# Fitting a nanobody to the helical face of a WXG100 protein

A phenylalanine lies amid the helices of this binding site, with small alanines nearby and charged side chains around it. It belongs to our target, an Amycolatopsis protein described as a WXG100 family type VII secretion target.

Target sequence: MDASPDGGTEAAATTFAARAQEATRNLYRQASGLDGGGGLGSAAEVSEVLASLRLLTENVGRSLPELGAWLERRMCAGDLPQREFDAITRSVFDAASALARAQNLTMQLSQELGAAEVASRELMA

Starting nanobody: QVQLVESGGGSVQAGGSLRLSCAASGTTLSEALVGWFRQAPGKEREGVAALYARNGKPYYADSVKGRFTVSLDNAKNTVYLQMNSLKPEDTALYYCAALFSERVGSSSSRYLAYWGQGTQVTVSA

This is the structural model for those sequences.
């Protein structure tokens, strides 16, 4: 039996994911000047945003294996009806494969944001 | 570098048997969730069998239950799919996939998913 959408753990996880999505959307609006945002004010602000985005991508990358492990445990718990085996097995392996690739991409993204941060510090001298 | 290599495919008359192998290199399968899949031309990929290597628990699609057996040889790092009483509708490209977690450093883990390239099975009426 799956947990309710409003269960304490579910509410916390989906709420945090939604807040992260909203926060990054607000960053875009602020930086671009849309909806009354003031734009970026200095090279120091750019460097600080890049540092924060690097850490954000690292946190995303650390979360993805937990989602993959949950899917694997769901399949291995032995509660699957045999009639649904094909669909559930395909979905678990496909989703897990995509999550593994996404984790590799977040590692690469973090590296590039770090490089951008380092380079941007030269504008502060 | 991790690789999964399938072998053992071929042509056989209805009622015959084949044993497929999925040999892993670059990692061990002893704690993996290993799945066997098949895809016939023009059809969606479907799950055939799976094995949670940690506890040895197998899973089978209804269409193959009683005819196919999945097993693991830890010493050879190879998962087998024994296929008996083969039918023309078993004709497909068969391939394996493995899911597992790997610890990276002191506080991180990596979720891994690998797919083989497949081995053809053809069953004649």
């Amino acid at each position: 039996m799956d947990a309710s959408p409003d269960g304490g753990t579910e509410a916390a996880a989906t709420t945090f994911a939604a807040r992260a999505q909203e926060a990054t959307r607000n960053l875009y609006r602020q930086a671009s000047g849309l909806d009354g945002g003031g734009g970026l004010g200095s090279a120091a602000e750019v460097s600080e945003v890049l540092a924060s985005l690097r850490l954000l991508t690292e946190n995303v990358g650390r979360s993805l294996p937990e989602l993959g492990a949950w899917l694997e445990r769901r399949m291995c718990a032995g509660d699957l009806p045999q009639r649904e085996f094909d669909a559930i097995t395909r979905s678990v392996f496909d989703a897990a494969s995509a999550l593994a690739r996404a984790q590799n991409l977040t590692m690469q993204l973090s590296q590039e944001l770090g490089a951008a941060e380092v380079a941007s510090r030269e504008l502060m001298a | 570098q991790v690789q999964l290599v399938e072998s053992g495919g071929g042509s056989v008359q209805a009622g015959g048997s084949l044993r497929l192998s999925c040999a892993a290199s670059g990692t061990t399968l002893s704690e993996a969730l290993v799945g066997w899949f098949r895809q016939a031309p023009g059809k969606e990929r479907e799950g055939v069998a799976a094995l949670y290597a940690r506890n040895g628990k197998p899973y089978y699609a209804d269409s193959v239950k009683g005819r196919f057996t999945v097993s693991l040889d830890n010493a050879k790092n190879t998962v087998y799919l024994q296929m008996n009483s083969l039918k023309p509708e078993d004709t497909a490209l068969y391939y394996c996939a493995a899911l597992f977690s790997e610890r990276v450093g002191s506080s991180s883990s990596r979720y891994l998913a690998y797919w083989g390239q497949g081995t053809q099975v053809t069953v004649s009426a």

Numbering runs sequentially along each chain, without an antibody scheme. The phenylalanine, target Phe93, initially meets binder Leu33, Phe37, Ala97, Leu99 and Trp115. All structures and binding effects here are model predictions, so experiments might disagree.

## Tyr59→Leu + Leu99→Arg + Tyr111→Asn

Is Tyr59→Leu + Leu99→Arg + Tyr111→Asn a gain, a loss or neutral for binding? A predicted loss, so the starting design remains the running best.

In CDR2, Tyr59 originally hydrogen-bonds to the backbone of target Cys76. In CDR3, Leu99 rests against target Phe93 and Ala96, while Tyr111 covers a patch around target Pro65. The mutant cannot be placed reliably. Burying arginine's charge may be costly, but no single change can be blamed.

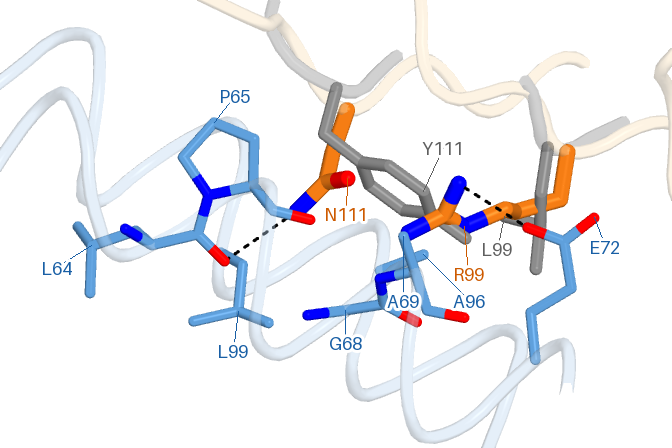
Tyr111→Asn and Leu99→Arg, with old side chains gray, new ones orange, and target residues including Pro65, Glu72 and Ala96 blue. Throughout, dashed lines are the polar contacts of just the one model drawn; the description keeps to bonds found in a majority of the models.

## Leu99→Ile

Does Leu99→Ile reduce binding? No, it increases predicted binding, and the change is kept.

Isoleucine retains target Phe93 and Ala96 and also reaches Glu72. Binder Tyr111 loses its hydrogen bond to the target Gly68 backbone but gains packing against target Leu99 and Ala100. Branching closer to the backbone probably fits this space better.

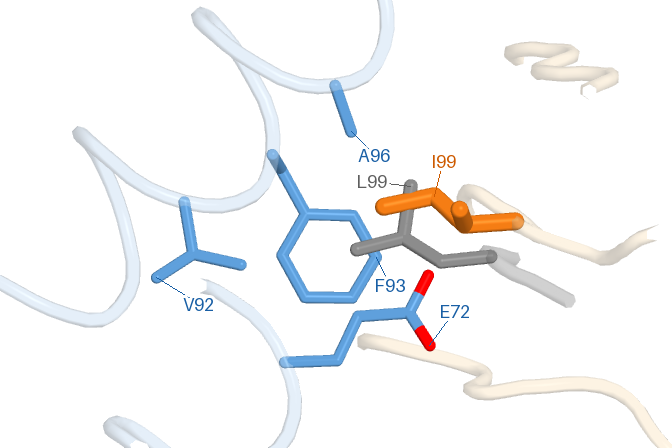
Leu99→Ile beside target Glu72, Val92, Phe93 and Ala96.

## Tyr52→Lys

With Tyr52→Lys, does the binder become less sticky? No, it is predicted to be stickier, and Lys52 joins Ile99 in the running best.

At this CDR2 position, both side chains lean on target Cys76, so the contacts leave the gain unexplained. Lysine's positive charge may suit nearby target Glu72.

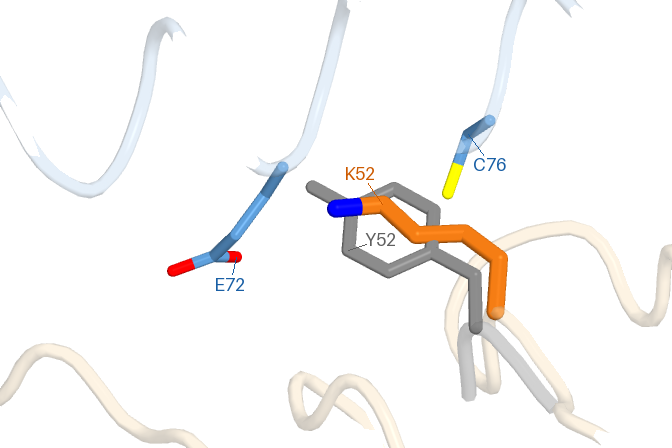
Tyr52→Lys near target Glu72 and Cys76.

## Leu33→Tyr

Verdict on Leu33→Tyr? Strongly detrimental in the model, so leucine stays.

This CDR1 leucine nestles among target Glu72, Met75, Cys76 and Phe93. With tyrosine, no dependable arrangement of the complex emerges. A larger, rigid ring with a polar tip probably cannot fit there.

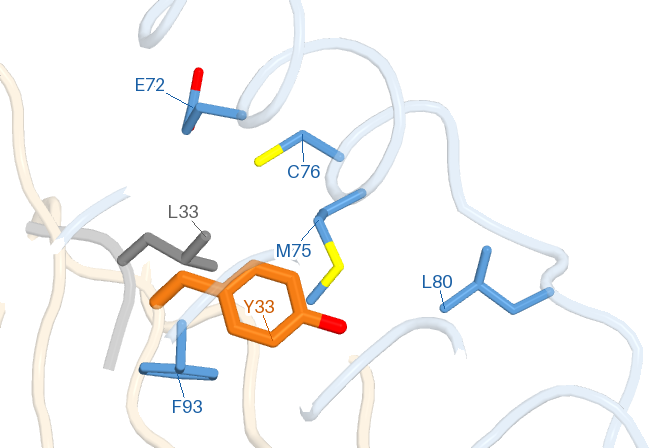
Leu33→Tyr among target Glu72, Met75, Cys76 and Phe93.

## Ser107→Thr

Would you call Ser107→Thr a gain, a loss or neutral? Neutral by prediction, and it is not kept.

This CDR3 serine has no steady partner, and threonine only grazes target Arg62. Binder Lys52 also slips off target Cys76. An extra methyl group at the rim seems to offer little.

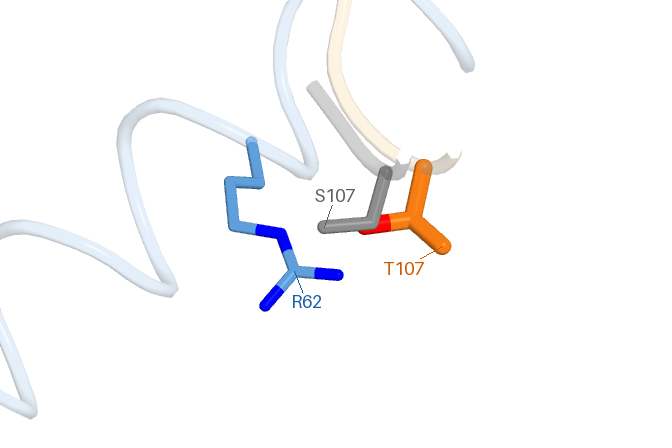
Ser107→Thr near target Arg62.

## Ile99→Val

Does Ile99→Val reduce binding? Yes, computed binding falls, and isoleucine stays.

Valine, one carbon smaller, still meets target Phe93 and Ala96 but misses Glu72. That glutamate also loses its hydrogen bond with binder Tyr111, while gaining a salt bridge with binder Lys52. The new bridge apparently cannot offset the looser fit.

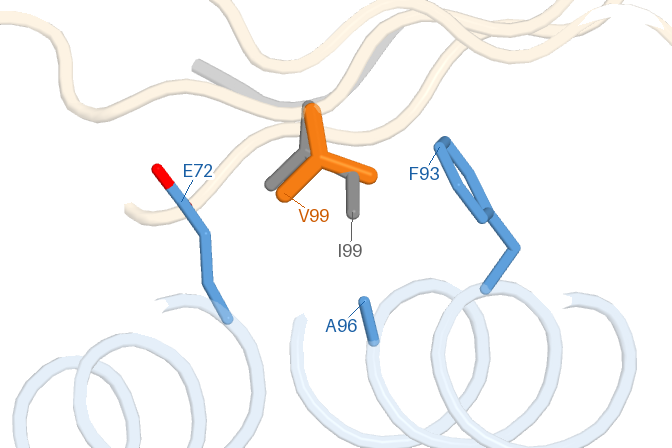
Ile99→Val beside target Glu72, Phe93 and Ala96.

## Tyr59→Trp

Does Tyr59→Trp make the binder less sticky? Yes, it is modelled as less sticky, so tyrosine remains.

Both rings lie against target Cys76 and Phe85, but tryptophan loses the hydrogen bond to the Cys76 backbone. Elsewhere, target Glu72 gains a salt bridge with binder Lys52 and loses touch with binder Ile99. Tyrosine's well-placed hydroxyl may matter more than added aromatic surface.

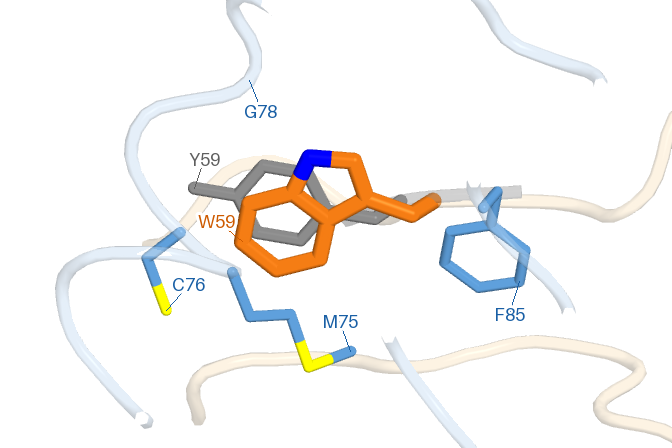
Tyr59→Trp near target Met75, Cys76 and Phe85.

## Ile99→Ser

What is the verdict on Ile99→Ser? Highly detrimental to predicted binding, and it is dropped.

Serine only brushes target Glu72, Phe93 and Ala96, where isoleucine sits closely. Binder Ala113 also shifts from target Ser97 to Ala96. A small polar side chain probably leaves this largely hydrophobic space underfilled.

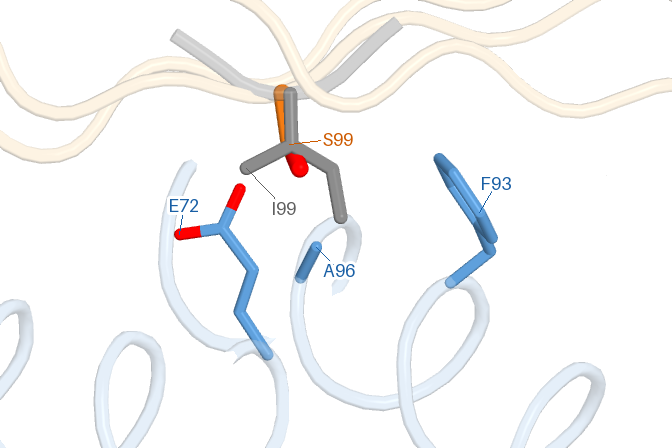
Ile99→Ser with target Glu72, Phe93 and Ala96.

## Ser101→Tyr + Ser109→Arg + Tyr111→Ile

Gain, loss or neutral for Ser101→Tyr + Ser109→Arg + Tyr111→Ile? A predicted gain, and all three CDR3 changes enter the running best.

Where Ser101 has no steady contact, tyrosine covers target Pro65 and Ala69 and hydrogen-bonds to the target backbone at Gly68 and Ala69. Arg109 adds a salt bridge to target Glu66, despite approaching the positive target Arg73. Ile111 gives up target Gly68 and the hydrogen bond to Glu72 but retains the nonpolar target residues Pro65, Ala96, Leu99 and Ala100. Positions 109 and 111 keep their backbone hydrogen bonds to target Gln103.

Elsewhere, binder Lys52 pairs with target Glu72 and binder Arg110 meets target Gln103, while binder Leu33 and Ile99 lose target Met75 and Glu72, respectively. Wider coverage and charge pairing may explain the gain, but the credit cannot be divided.

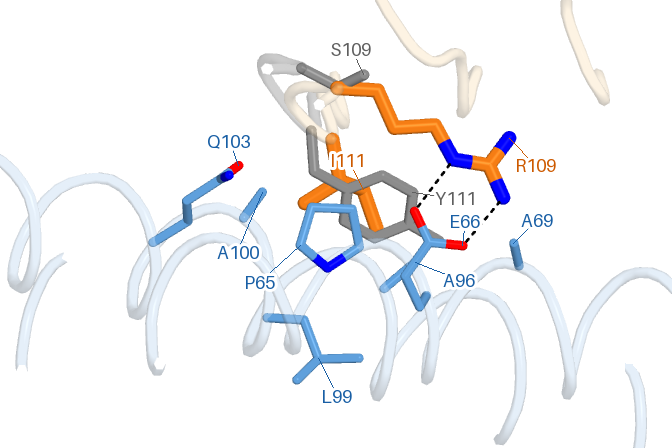
Tyr111→Ile and Ser109→Arg near target Pro65, Glu66, Leu99 and Gln103.

## Leu33→Arg + Tyr59→Trp + Ala97→Asp

Does Leu33→Arg + Tyr59→Trp + Ala97→Asp reduce binding? Yes, predicted binding drops sharply, and none is kept.

Binder Leu33 and Ala97 both touch target Phe93, and the mutant yields no trustworthy complex. Charges beside that ring would probably shed water with little compensation. Tryptophan at 59 is already unfavorable alone, so the charges' share is uncertain.

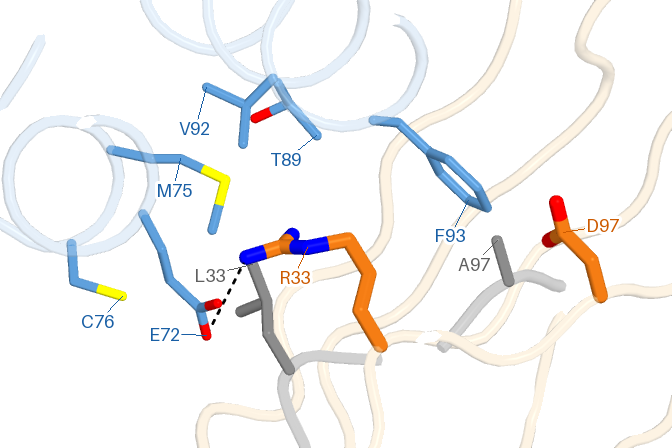
Leu33→Arg and Ala97→Asp near target Glu72, Thr89 and Phe93.

## Val34→Ile

Is the binder less sticky with Val34→Ile? No, it is expected to be about equally sticky, and valine stays.

Either CDR1 side chain merely skims target Phe93, which may be why the extra carbon matters little. The salt bridge between binder Glu44 and target Arg90 disappears without an evident net cost.

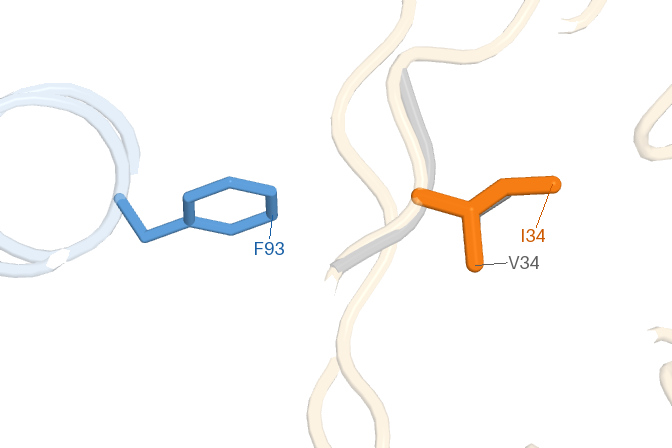
Val34→Ile near target Phe93.

## Tyr101→Ile

Your verdict on Tyr101→Ile? Neutral in the model, so the running best keeps tyrosine.

Isoleucine trades tyrosine's hydrogen bonds and its contact with target Pro65 for packing across target Gly68, Ala69 and Glu72. Binder Arg110 leaves target Gln103. Nonpolar coverage of this helix seems able to stand in for those bonds.

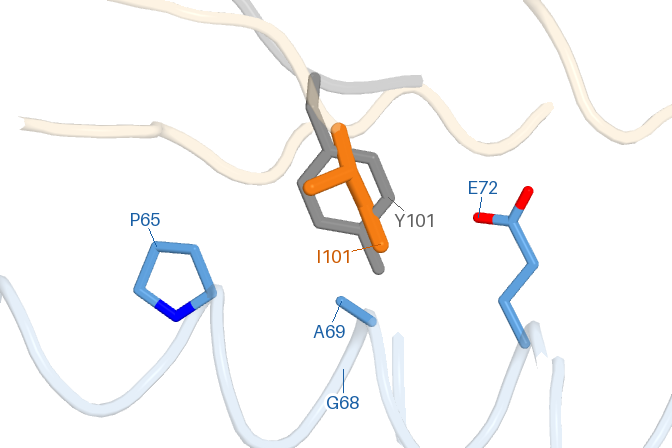
Tyr101→Ile beside target Pro65, Gly68, Ala69 and Glu72.

## Ala97→Trp + Ile99→Val + Arg109→Glu

Is Ala97→Trp + Ile99→Val + Arg109→Glu a gain, a loss or neutral? A large predicted loss, and the running best stands.

The model finds no convincing placement. Tryptophan may crowd target Phe93 where alanine fits, valine at 99 is already unfavorable alone, and glutamate could repel target Glu66, arginine's partner. Their effects cannot be separated here.

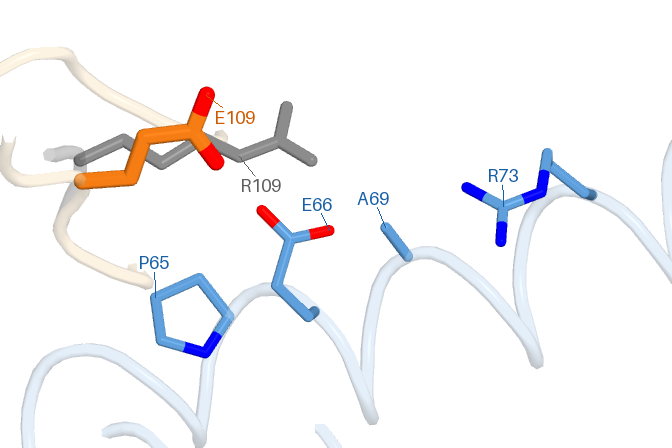
Arg109→Glu near target Pro65, Glu66 and Arg73.

## Ile99→Tyr

Does Ile99→Tyr reduce binding? Yes, modelled binding falls steeply, so isoleucine remains.

Tyrosine keeps target Val92, Phe93 and Ala96 and adds Glu72, while binder Leu33 regains target Met75. These contacts do not explain the loss. The ring may strain the fit or bury its hydroxyl without a partner: touching more need not mean fitting better.

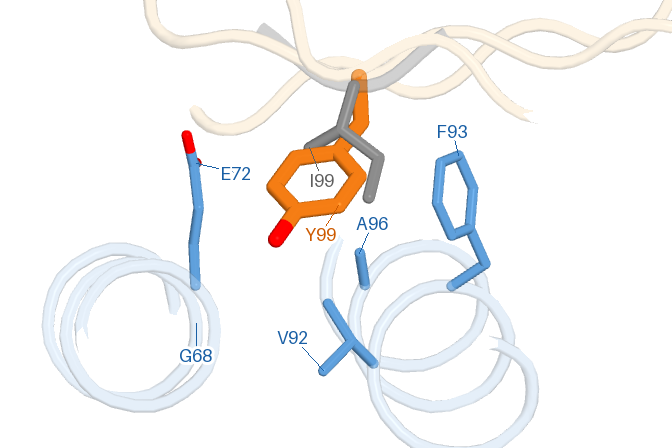
Ile99→Tyr among target Glu72, Val92, Phe93 and Ala96.

## Ile111→Val

With Ile111→Val, does the binder lose stickiness? No, it is predicted to be about as sticky, and the change is not adopted.

Valine preserves the same nonpolar partners and the backbone hydrogen bond to target Gln103, suggesting some tolerance in size. Binder Tyr101 exchanges its hydrogen bond to target Ala69 for packing against target Gly68 and Glu72, and binder Arg110 loses target Gln103.

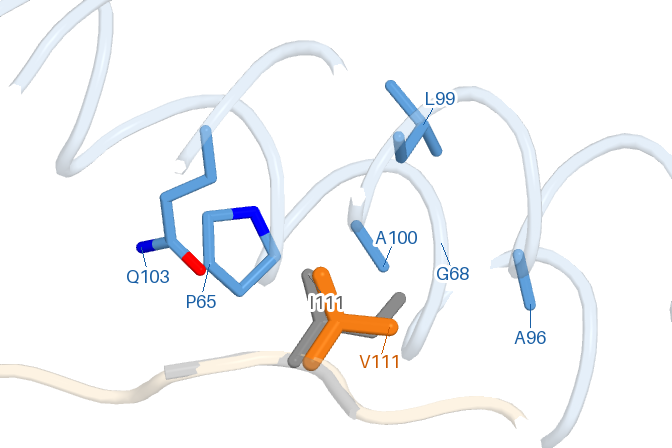
Ile111→Val beside target Pro65, Ala96, Leu99, Ala100 and Gln103.

## Arg109→Lys

Verdict on Arg109→Lys? Neutral for computed binding, so arginine stays.

Lysine keeps the salt bridge to target Glu66 and the backbone hydrogen bond to target Gln103. It also meets target Pro65 and avoids the close approach to target Arg73, while binder Arg110 loses its contact. Either positive side chain appears to serve.

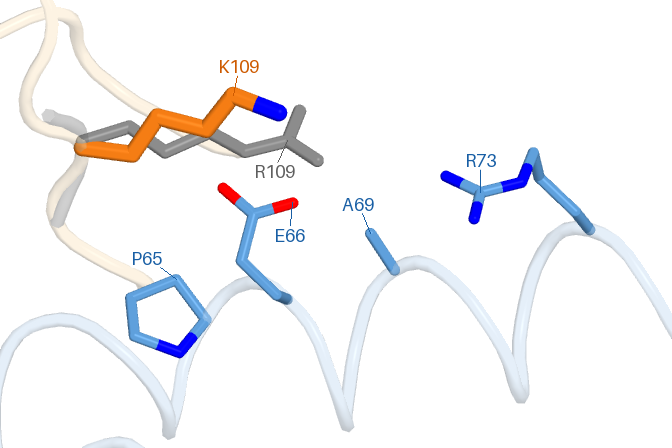
Arg109→Lys near target Pro65, Glu66 and Arg73.

## What this target wants

The best design overall carries Tyr52→Lys + Leu99→Ile + Ser101→Tyr + Ser109→Arg + Tyr111→Ile. It is predicted to bind far better than the start, with moderate confidence in its interface.

Final sequence: QVQLVESGGGSVQAGGSLRLSCAASGTTLSEALVGWFRQAPGKEREGVAALKARNGKPYYADSVKGRFTVSLDNAKNTVYLQMNSLKPEDTALYYCAAIFYERVGSSSRRILAYWGQGTQVTVSA

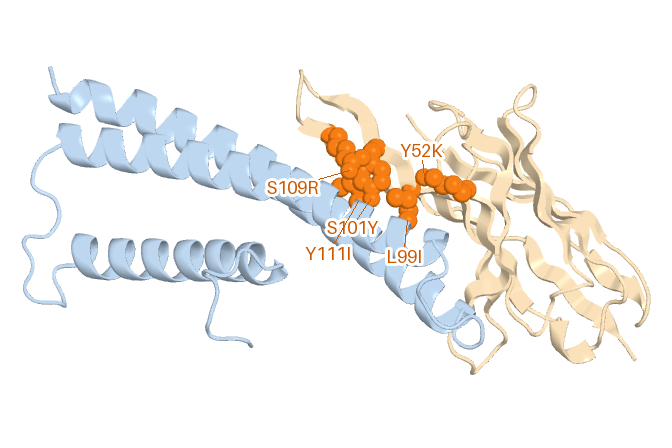
The whole final complex, with the target pale blue, the binder pale orange and side chains that differ from the start as orange spheres.

The predictions favor closely fitted nonpolar side chains around target Phe93: leucine at binder position 33 and isoleucine at 99. Alanine probably suits 97, though it is replaced only in combinations. Framework Phe37 and Trp115 complete this cluster, and binder Glu44 and Arg45 pair with target Arg90 and Asp94, but these four are never varied.

Around that core, the models favor binder Tyr59 for its hydrogen bond and Lys52 near target Glu72. In CDR3, they accept tyrosine or isoleucine at 101, arginine or lysine at 109 facing target Glu66, and isoleucine or valine at 111. The small changes at 34 and 107 offer no predicted benefit.

The predictions disfavor tyrosine at binder positions 33 and 99, smaller side chains at 99, and tryptophan at 59. Less certainly, because the evidence comes from combined changes, they also disfavor charges beside target Phe93, bulk at binder position 97 and a negative charge at 109.